# Seventeen Rounds of Substitution on a Minibinder for a GntR Family Transcriptional Regulator

The target is a GntR family transcriptional regulator from Burkholderiales, possibly one domain of the full protein.

Target sequence: MPTDLSGLLLAAEGATIELLKTEKGVMPANILHTSGKLAPSYQHWRRRHSREGHPYYLGDAYIDERLSRRIPKSAFKQYTTMRILRDMPDLKLQEIHQTITIGTADVELSRMLEIPLNAPVAHAYRTATDADGTIVFVGNGVYRGDVVRLDIKVAL

Starting binder, a minibinder of 87 residues: MTDKEYMEMELRNVEKKIRALVKKLGRRLKKALRDGKLNEKKLQQILGDWAAGVISAVNMHEDIGADVSLDIDKDMNIKPKINVHQL

In silico complex, binder last:
Amino acid sequence: MPTDLSGLLLAAEGATIELLKTEKGVMPANILHTSGKLAPSYQHWRRRHSREGHPYYLGDAYIDERLSRRIPKSAFKQYTTMRILRDMPDLKLQEIHQTITIGTADVELSRMLEIPLNAPVAHAYRTATDADGTIVFVGNGVYRGDVVRLDIKVAL
Amino acid sequence: MTDKEYMEMELRNVEKKIRALVKKLGRRLKKALRDGKLNEKKLQQILGDWAAGVISAVNMHEDIGADVSLDIDKDMNIKPKINVHQL
């Protein structure tokens, strides 16, 4: 049940995280960054982030299953992956490695992000390692291409 | 800490990173100008490196976007306008 009006106001502001799929006991398919050792297994979450009904991000997160057991499923409908990991007690992250690649929307991305076919997107590939060198997180995210705008004027 | 306070902290942290990148950009441009090495190719390289850094800093966060405008004069002084926001 709603506990106050501020909760209703947050829902009315239209920010949502949809949990599309989750699967236990898996391994990430393509590990771009090889620094660190794999965990024995991962749990996968696929999520879509929207604001006022407009998708801007589609992500696949793989979290070391020994950690993901401690995460309530409701957290994946409320919080970003990085916030979930930061808030985990006793988790000390040693390194985060990110690769950004600019691409274009294929049919699936065009449908999921509600953008034209071939519209620009940013692919973000992330890994995070813990203090023991274990890869505890692998993330594959796709951003709508307009989430960063740069406008530069140079006098010569 | 409330969800709102957490987001405000994240936005401030990203803005701080972008401002640091702008200062680094300014130092690189002024050095290239002083050394007489600032041509179109060098300018594109320096601006490109800066832009990649900004995109990486913003896209570290699933729910943050940014609008950044730079006005760079002939002496390579930079006047930035930075808007970091929740998506």

Every structure and every verdict on binding below was computed from predicted models; nothing was measured in a laboratory.

## 1. L47K/S56N

Taken together, L47K/S56N appeared to favor binding, by prediction, and the pair was carried forward as the running best. Both positions lie on the binder's helix 2. Leu47 had packed against the target's Ile152, whereas Lys47 made only slight contact with the target's Ile152 and Val154. At position 56, Ser56 had hydrogen-bonded to the target's Gln98 through both its backbone and its side chain, and Asn56 kept both bonds. The contacts therefore do not show where the gain came from, and the two substitutions were not separated. What they do show is that one polar, uncharged side chain could replace another opposite Gln98.

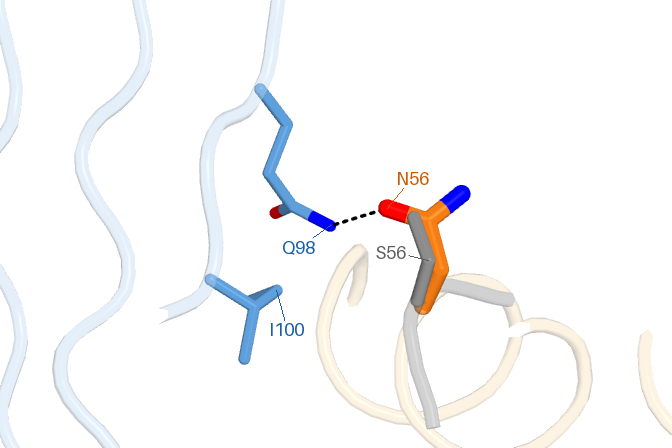
Close-up of S56N, with the old side chain in gray, the new one in orange, and the target's Gln98 and Ile100 in blue. Dashes in these pictures mark polar contacts in a single prediction; a bond that most other predictions lack is treated as absent in the text.

## 2. D71E

When D71E was introduced, the complex with the target was predicted to be no different, and the running best stayed as it was. Residue 71 sits on the binder's strand 1, near the target's Lys153. Asp71 touched that lysine only lightly in the running best, and Glu71 did the same. Elsewhere, the binder's Glu62 gained a hydrogen bond to the target's Tyr57. Both side chains are acidic, so the charge facing Lys153 was unchanged, which probably explains the even result.

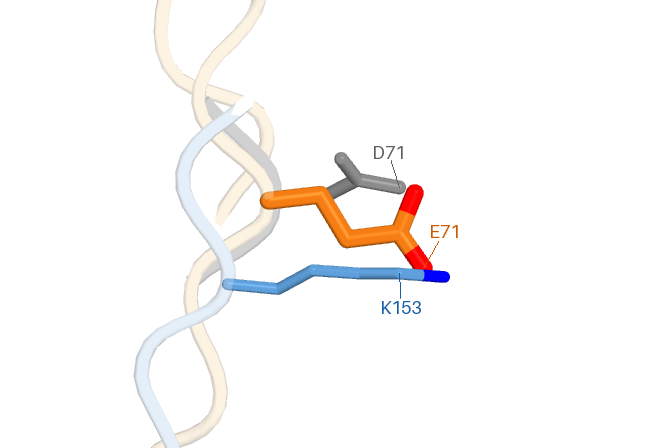
Close-up of D71E beside the target's Lys153.

## 3. E15K/N56G

The verdict on the E15K/N56G variant was an impaired binder, as modelled, and neither substitution was kept. Residue 15, on helix 1 of the binder, had no steady contact with the target either as Glu or as Lys. Residue 56 did change: Asn56 had bonded to the target's Gln98 through backbone and side chain, and Gly56 kept only the backbone bond. Glycine has no side chain to offer Gln98, and that loss may account for the weaker prediction. Because the two substitutions came together, a contribution from Lys15 cannot be excluded.

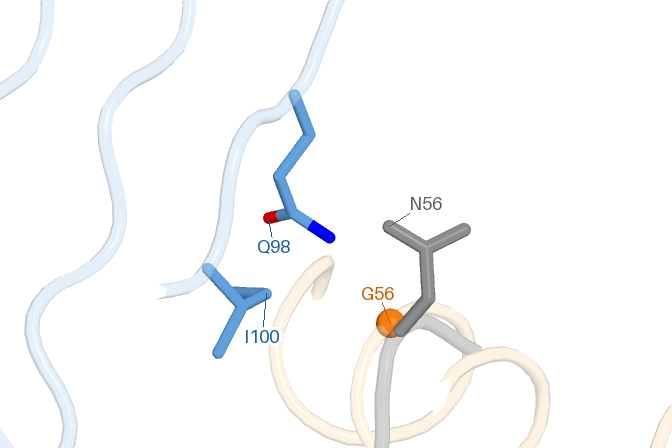
Close-up of N56G, with the target's Gln98 and Ile100.

## 4. N13E

Binding of the binder after N13E was predicted to be better than that of the running best, so Glu13 was carried forward. Residue 13 lies on helix 1 of the binder. Asn13 had no steady contact with the target, while Glu13 formed a salt bridge with the target's Arg86. In the same model, the binder's Asp63 gained hydrogen bonds to the target's His49 and Tyr56 and packed against Tyr56. A likely reason for the gain is charge: a neutral side chain gave way to a negative one close to a positive arginine.

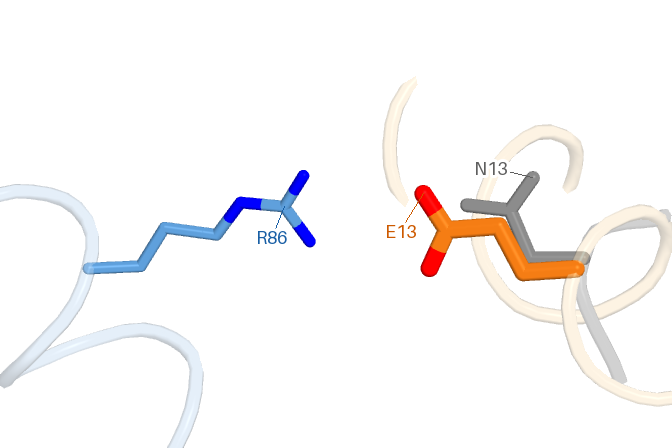
Close-up of N13E, with the target's Arg86.

## 5. L43V/A51G

Taken together, L43V/A51G appeared to disfavor binding, by prediction, and the running best was retained. Both residues are on the binder's helix 2. Leu43 had touched the target's Val154 and Leu156 lightly, and Val43 packed more firmly against Val154. Residue 51 made slight contact with the target's Leu150 both as Ala and as Gly. The clearer loss was at a distance, where the binder's Asp63 gave up its hydrogen bonds to the target's His49 and Tyr56. Glycine tends to make a helix more flexible, which may have contributed, but this round could not say which substitution was responsible.

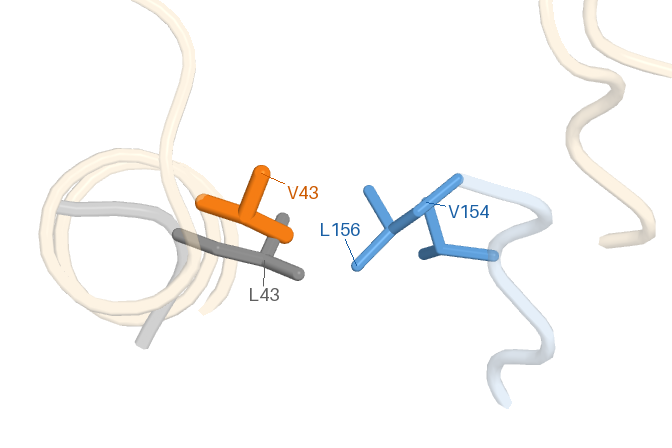
Close-up of L43V, with the target's Val154 and Leu156.

## 6. A66E

When A66E was introduced, the complex with the target was predicted to be far weaker, and Ala66 was kept. Residue 66 is on the binder's strand 1, where its backbone had hydrogen-bonded with the backbones of the target's Val147 and Arg149. The variant gave no reliable predicted placement on the target, so contacts for Glu66 cannot be read. Glutamate is much larger than alanine and carries a charge, and one inference is that this strand edge had no room for it.

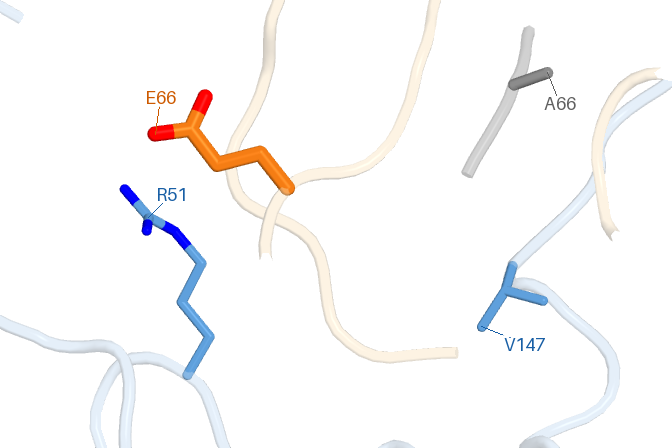
Close-up of A66E, with the variant laid onto the earlier design's pose and the target's Arg51 and Val147 shown.

## 7. Y6H/D71R

The verdict on the Y6H/D71R variant was a severely impaired binder, again as modelled, and the running best did not change. On the binder's helix 1, Tyr6 had packed against the target's Arg83 and Arg86, while His6 reached only Arg83. On strand 1, Arg71 touched the target's Lys153 as lightly as Asp71 had. The binder's Met9 also lost its packing against Arg86, and Asp63 lost its hydrogen bonds to His49 and Tyr56, although Glu62 gained one to Tyr57. Arg71 placed a positive charge near a positive lysine, a plausible handicap, but the smaller ring at position 6 may have mattered as much.

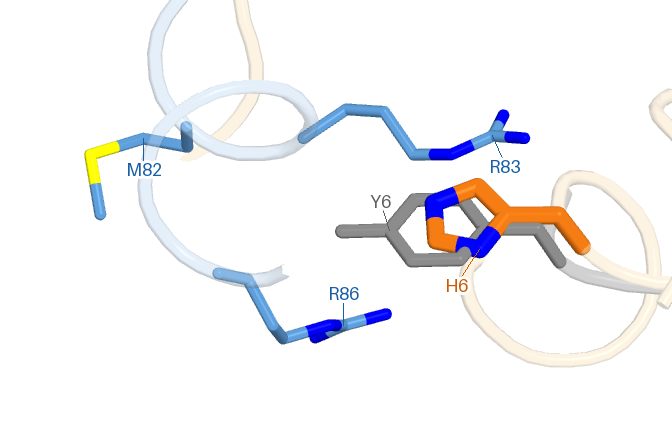
Close-up of Y6H, with the target's Met82, Arg83 and Arg86.

## 8. M1R/D63R

Binding of the binder after M1R/D63R was predicted to be far worse than that of the running best, and neither substitution was carried forward. Met1, at the start of the binder, had touched the target's Arg83 lightly. Arg1 made a backbone hydrogen bond to Arg83 but brought its positive charge close to Arg86. In the loop after helix 2, Asp63 had hydrogen-bonded to the target's His49 and Tyr56, and Arg63 packed against Thr80 instead. The binder's Tyr6 and Met9 both lost contact with Arg86. Glu62 gained a salt bridge with the target's Arg126 but no longer packed against Thr81. Adding positive charge beside a target surface rich in arginine probably hurt, though the two contributions remain unseparated.

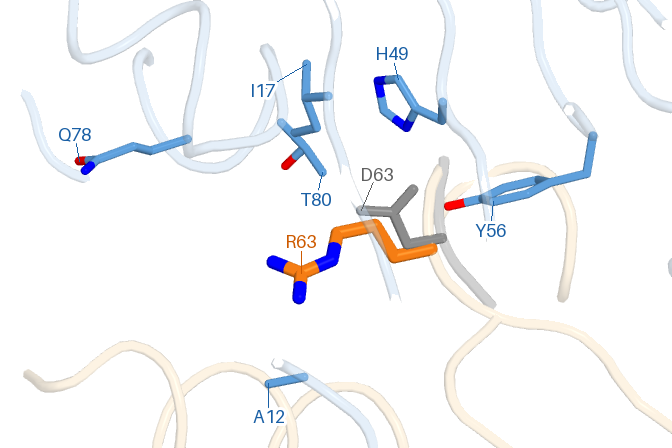
Close-up of D63R, with the target's Ala12, Ile17, His49, Tyr56, Gln78 and Thr80.

## 9. E62D

Taken on its own, E62D appeared to disfavor binding strongly, by prediction, and Glu62 was retained. This residue sits in the same binder loop. Glu62 had packed against the target's His49, Tyr57, Thr80 and Thr81 and had hydrogen-bonded to both the side chain and the backbone of Thr81. Asp62 kept only the packing against Tyr57 and Thr80, while gaining a salt bridge with Arg126 and a hydrogen bond to Tyr143. The binder's Met9 also lost its packing against Arg86. The charge was the same but the side chain was shorter, so reach probably mattered here.

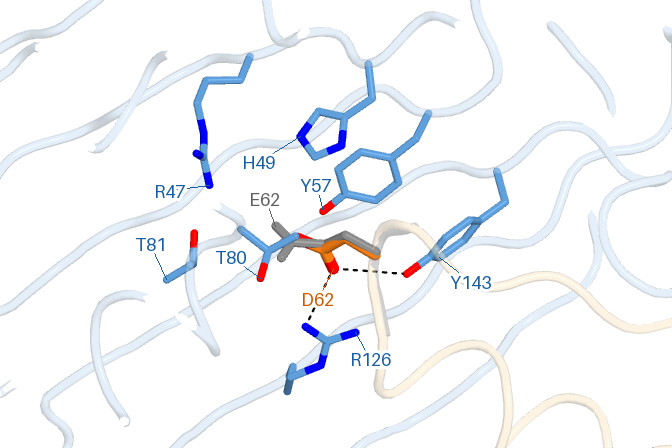
Close-up of E62D, with the target's Arg47, His49, Tyr57, Thr80, Thr81, Arg126 and Tyr143.

## 10. V54M

When V54M was introduced, the complex with the target was predicted to be far weaker, and the running best stood. Residue 54 is on helix 2 of the binder, and it packed against the target's Leu150 both as Val and as Met. Its own contacts therefore do not explain so large a drop. The visible change was in the loop, where the binder's Asp63 lost its hydrogen bonds to His49 and Tyr56 and its packing against Tyr56. The longer methionine may have shifted the binder slightly, but that is only an inference.

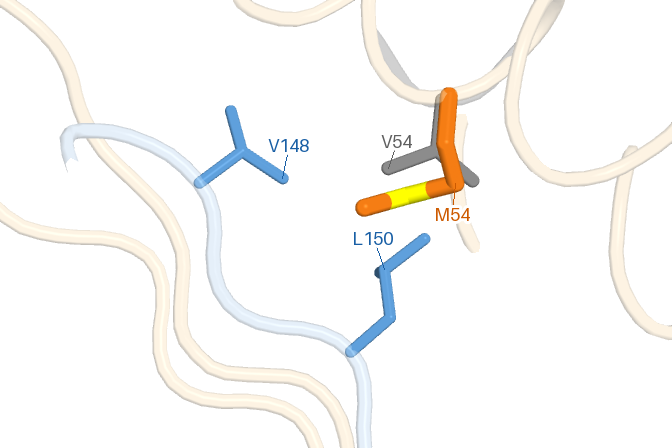
Close-up of V54M, with the target's Val148 and Leu150.

## 11. D3G

The verdict on the D3G variant was a severely impaired binder, as computed, so Asp3 stayed. On the binder's helix 1, Asp3 had formed a salt bridge with the target's Arg83. Gly3 made only slight contact with the target's Leu9. The binder's Glu10 and Asp63 both picked up salt bridges with Arg83, but Asp63 lost its hydrogen bonds to His49 and Tyr56. Glycine carries no charge to pair with Arg83, and the new partners apparently did not make up for the loss.

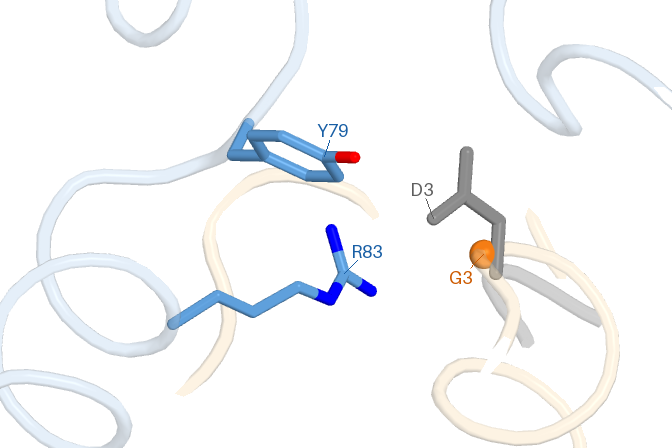
Close-up of D3G, with the target's Tyr79 and Arg83.

## 12. N59L

Binding of the binder after N59L was predicted to be better than that of the running best, and Leu59 was carried forward. Residue 59 lies on the binder's helix 2. Asn59 had packed against the target's Tyr143, and its backbone had hydrogen-bonded to Arg126 and Tyr143. Leu59 kept all of this and also packed against the target's Ile100, while the binder's Ile55 gained packing against Leu150. A greasy side chain probably suits these nonpolar neighbors better than a polar one, and the backbone bonds did not depend on the swap.

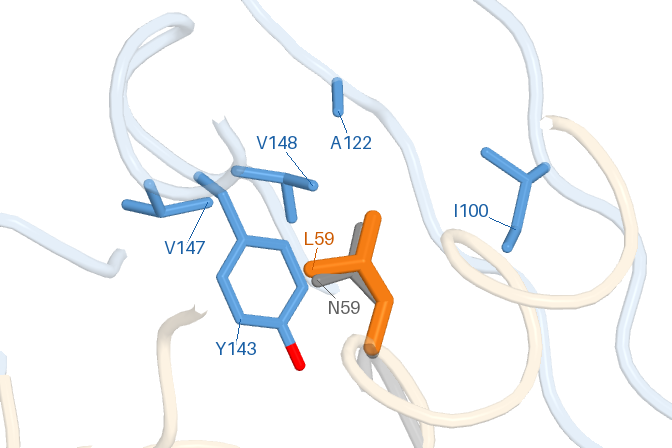
Close-up of N59L, with the target's Ile100, Ala122, Tyr143, Val147 and Val148.

## 13. N83D

Taken on its own, N83D appeared to be binding-neutral, by prediction, and the running best was unchanged. Residue 83 is on the binder's strand 2 and had no steady contact with the target either as Asn or as Asp. The one difference recorded elsewhere was that the binder's Met76 now packed against the target's Val154. A position this far from steady contact would be expected to matter little.

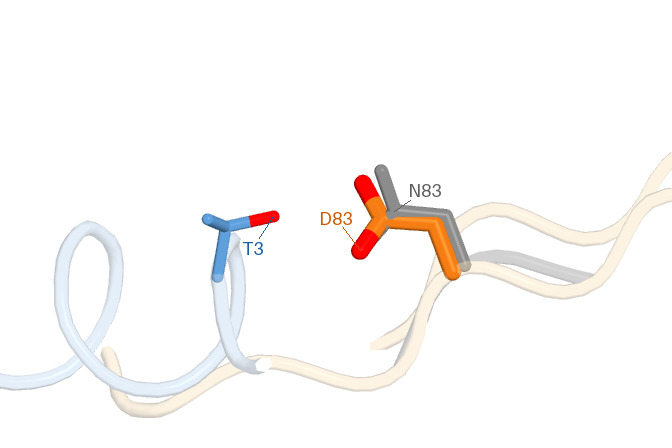
Close-up of N83D, with the target's Thr3.

## 14. L43V

When L43V was introduced, the complex with the target was predicted to be no different, and Leu43 was kept. This substitution had appeared in round 5 alongside A51G; here it was alone. On helix 2 of the binder, Leu43 and Val43 both packed against the target's Val154. Both are nonpolar, which fits the even outcome. The result also points toward A51G as the costly half of the earlier pair, with the caution that the running best had since gained Leu59.

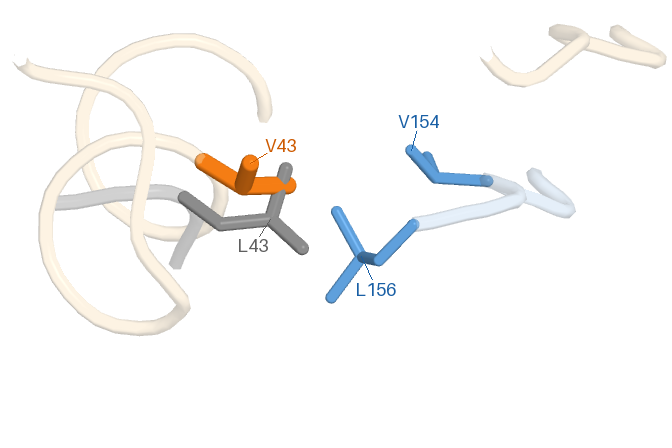
Close-up of L43V on its own, with the target's Val154 and Leu156.

## 15. D63A

The verdict on the D63A variant was an impaired binder, as modelled, and Asp63 was retained. In the binder's loop, Asp63 had hydrogen-bonded to the target's His49 and Tyr56 and packed against Tyr56 and Thr80. Ala63 only grazed Tyr56 and Thr80, although the binder's Glu62 gained a hydrogen bond to Tyr57. Alanine's side chain cannot form hydrogen bonds, which probably accounts for the loss.

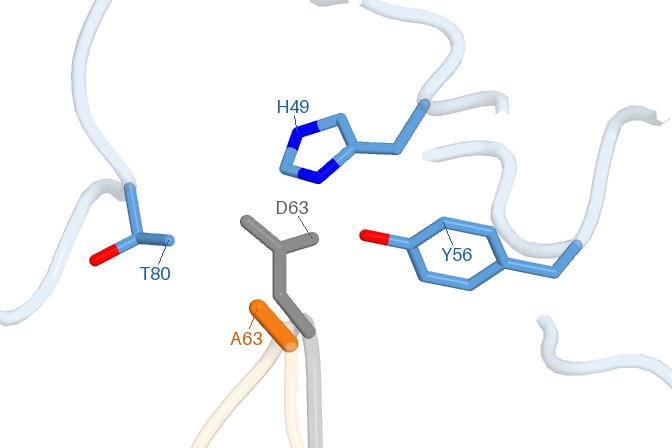
Close-up of D63A, with the target's His49, Tyr56 and Thr80.

## 16. I46L/I55L

Binding of the binder after I46L/I55L was predicted to be on par with that of the running best, which stayed in place. Both residues are on the binder's helix 2. Residue 46 had no steady contact with the target in either form. Ile55 had packed against the target's Ile100 and Leu150, and Leu55 packed against Ile100 and Val148. The binder's Met60 and Lys74 also gained packing, against Met82 and Ala155 respectively. Isoleucine and leucine are equal in size and both greasy, so an even exchange is unsurprising.

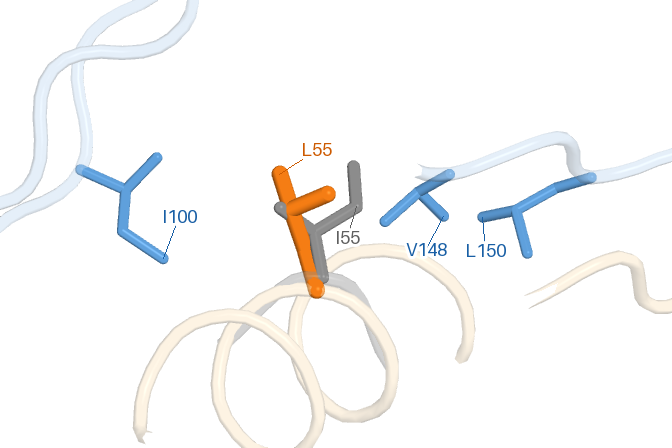
Close-up of I55L, with the target's Ile100, Val148 and Leu150.

## 17. W50F

Taken on its own, W50F appeared to be binding-neutral, by prediction, and Trp50 was kept. On helix 2 of the binder, Trp50 had packed against the target's Leu150 and Ile152, while Phe50 packed against Ile152 alone. Other contacts shifted both ways. The binder's Val54, Lys74 and Met76 gained packing against Leu150, Ala155 and Val154, while Met9, Ile55 and Glu62 lost theirs against Arg86, Leu150 and Thr81. Both side chains are aromatic and nonpolar, and the smaller one was apparently sufficient.

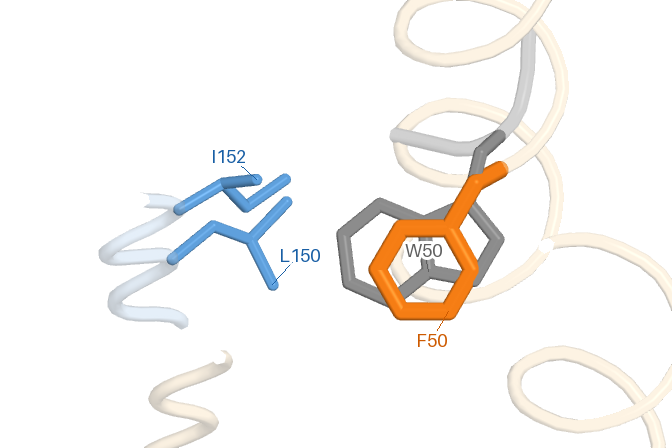
Close-up of W50F, with the target's Leu150 and Ile152.

## The overall best

The best design was the one reached in round 12, which carries N13E, L47K, S56N and N59L. It was predicted to bind far better than the starting binder. The salt bridge from Glu13 to Arg86, seen when that residue was introduced, is not among the confident contacts of the final model, so its role remains less certain.

Final binder: MTDKEYMEMELREVEKKIRALVKKLGRRLKKALRDGKLNEKKLQQIKGDWAAGVINAVLMHEDIGADVSLDIDKDMNIKPKINVHQL

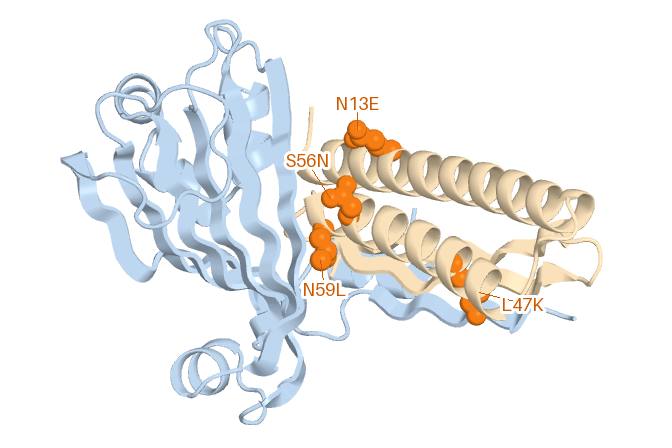
The whole final complex, with the target in pale blue, the binder in pale orange, and the side chains that differ from the start as orange spheres.

## What this target wants from a binder

The predictions favor a binder that meets three parts of the surface at once.

The first is the basic patch around the target's Arg83 and Arg86. Here they favor acidic side chains at binder positions 3 and 13, with Tyr6 packed against both arginines. Removing the acid at position 3 was costly. Positive charge at position 1 and histidine at position 6 appeared only in poor pairs, so the case against each is suggestive.

The second is the polar rim met by the end of helix 2 and the loop after it. Position 56 favors a side chain that can hydrogen-bond to Gln98; serine and asparagine both did so, while glycine lost that bond in a weaker pair. Position 62 favors glutamate, since even aspartate was much worse. Position 63 favors aspartate, which bonds to His49 and Tyr56; alanine was worse, and arginine was part of a much worse pair.

The third is the greasy strand surface. Position 59 favors leucine over asparagine. Positions 43, 50 and 55 appear tolerant, provided the replacement stays nonpolar and, at position 50, aromatic. Position 54 favors valine over methionine, for reasons the contacts do not show. Beside this surface, binder strand 1 pairs backbone to backbone with target residues 147 to 155. Small Ala66 is favored there over glutamate, and an acid at position 71 suits nearby Lys153, though arginine there was tested only alongside another change.

Above all, the predictions advise against adding positive charge near the arginines, trimming the loop's acidic side chains, or placing bulk at the start of the pairing strand.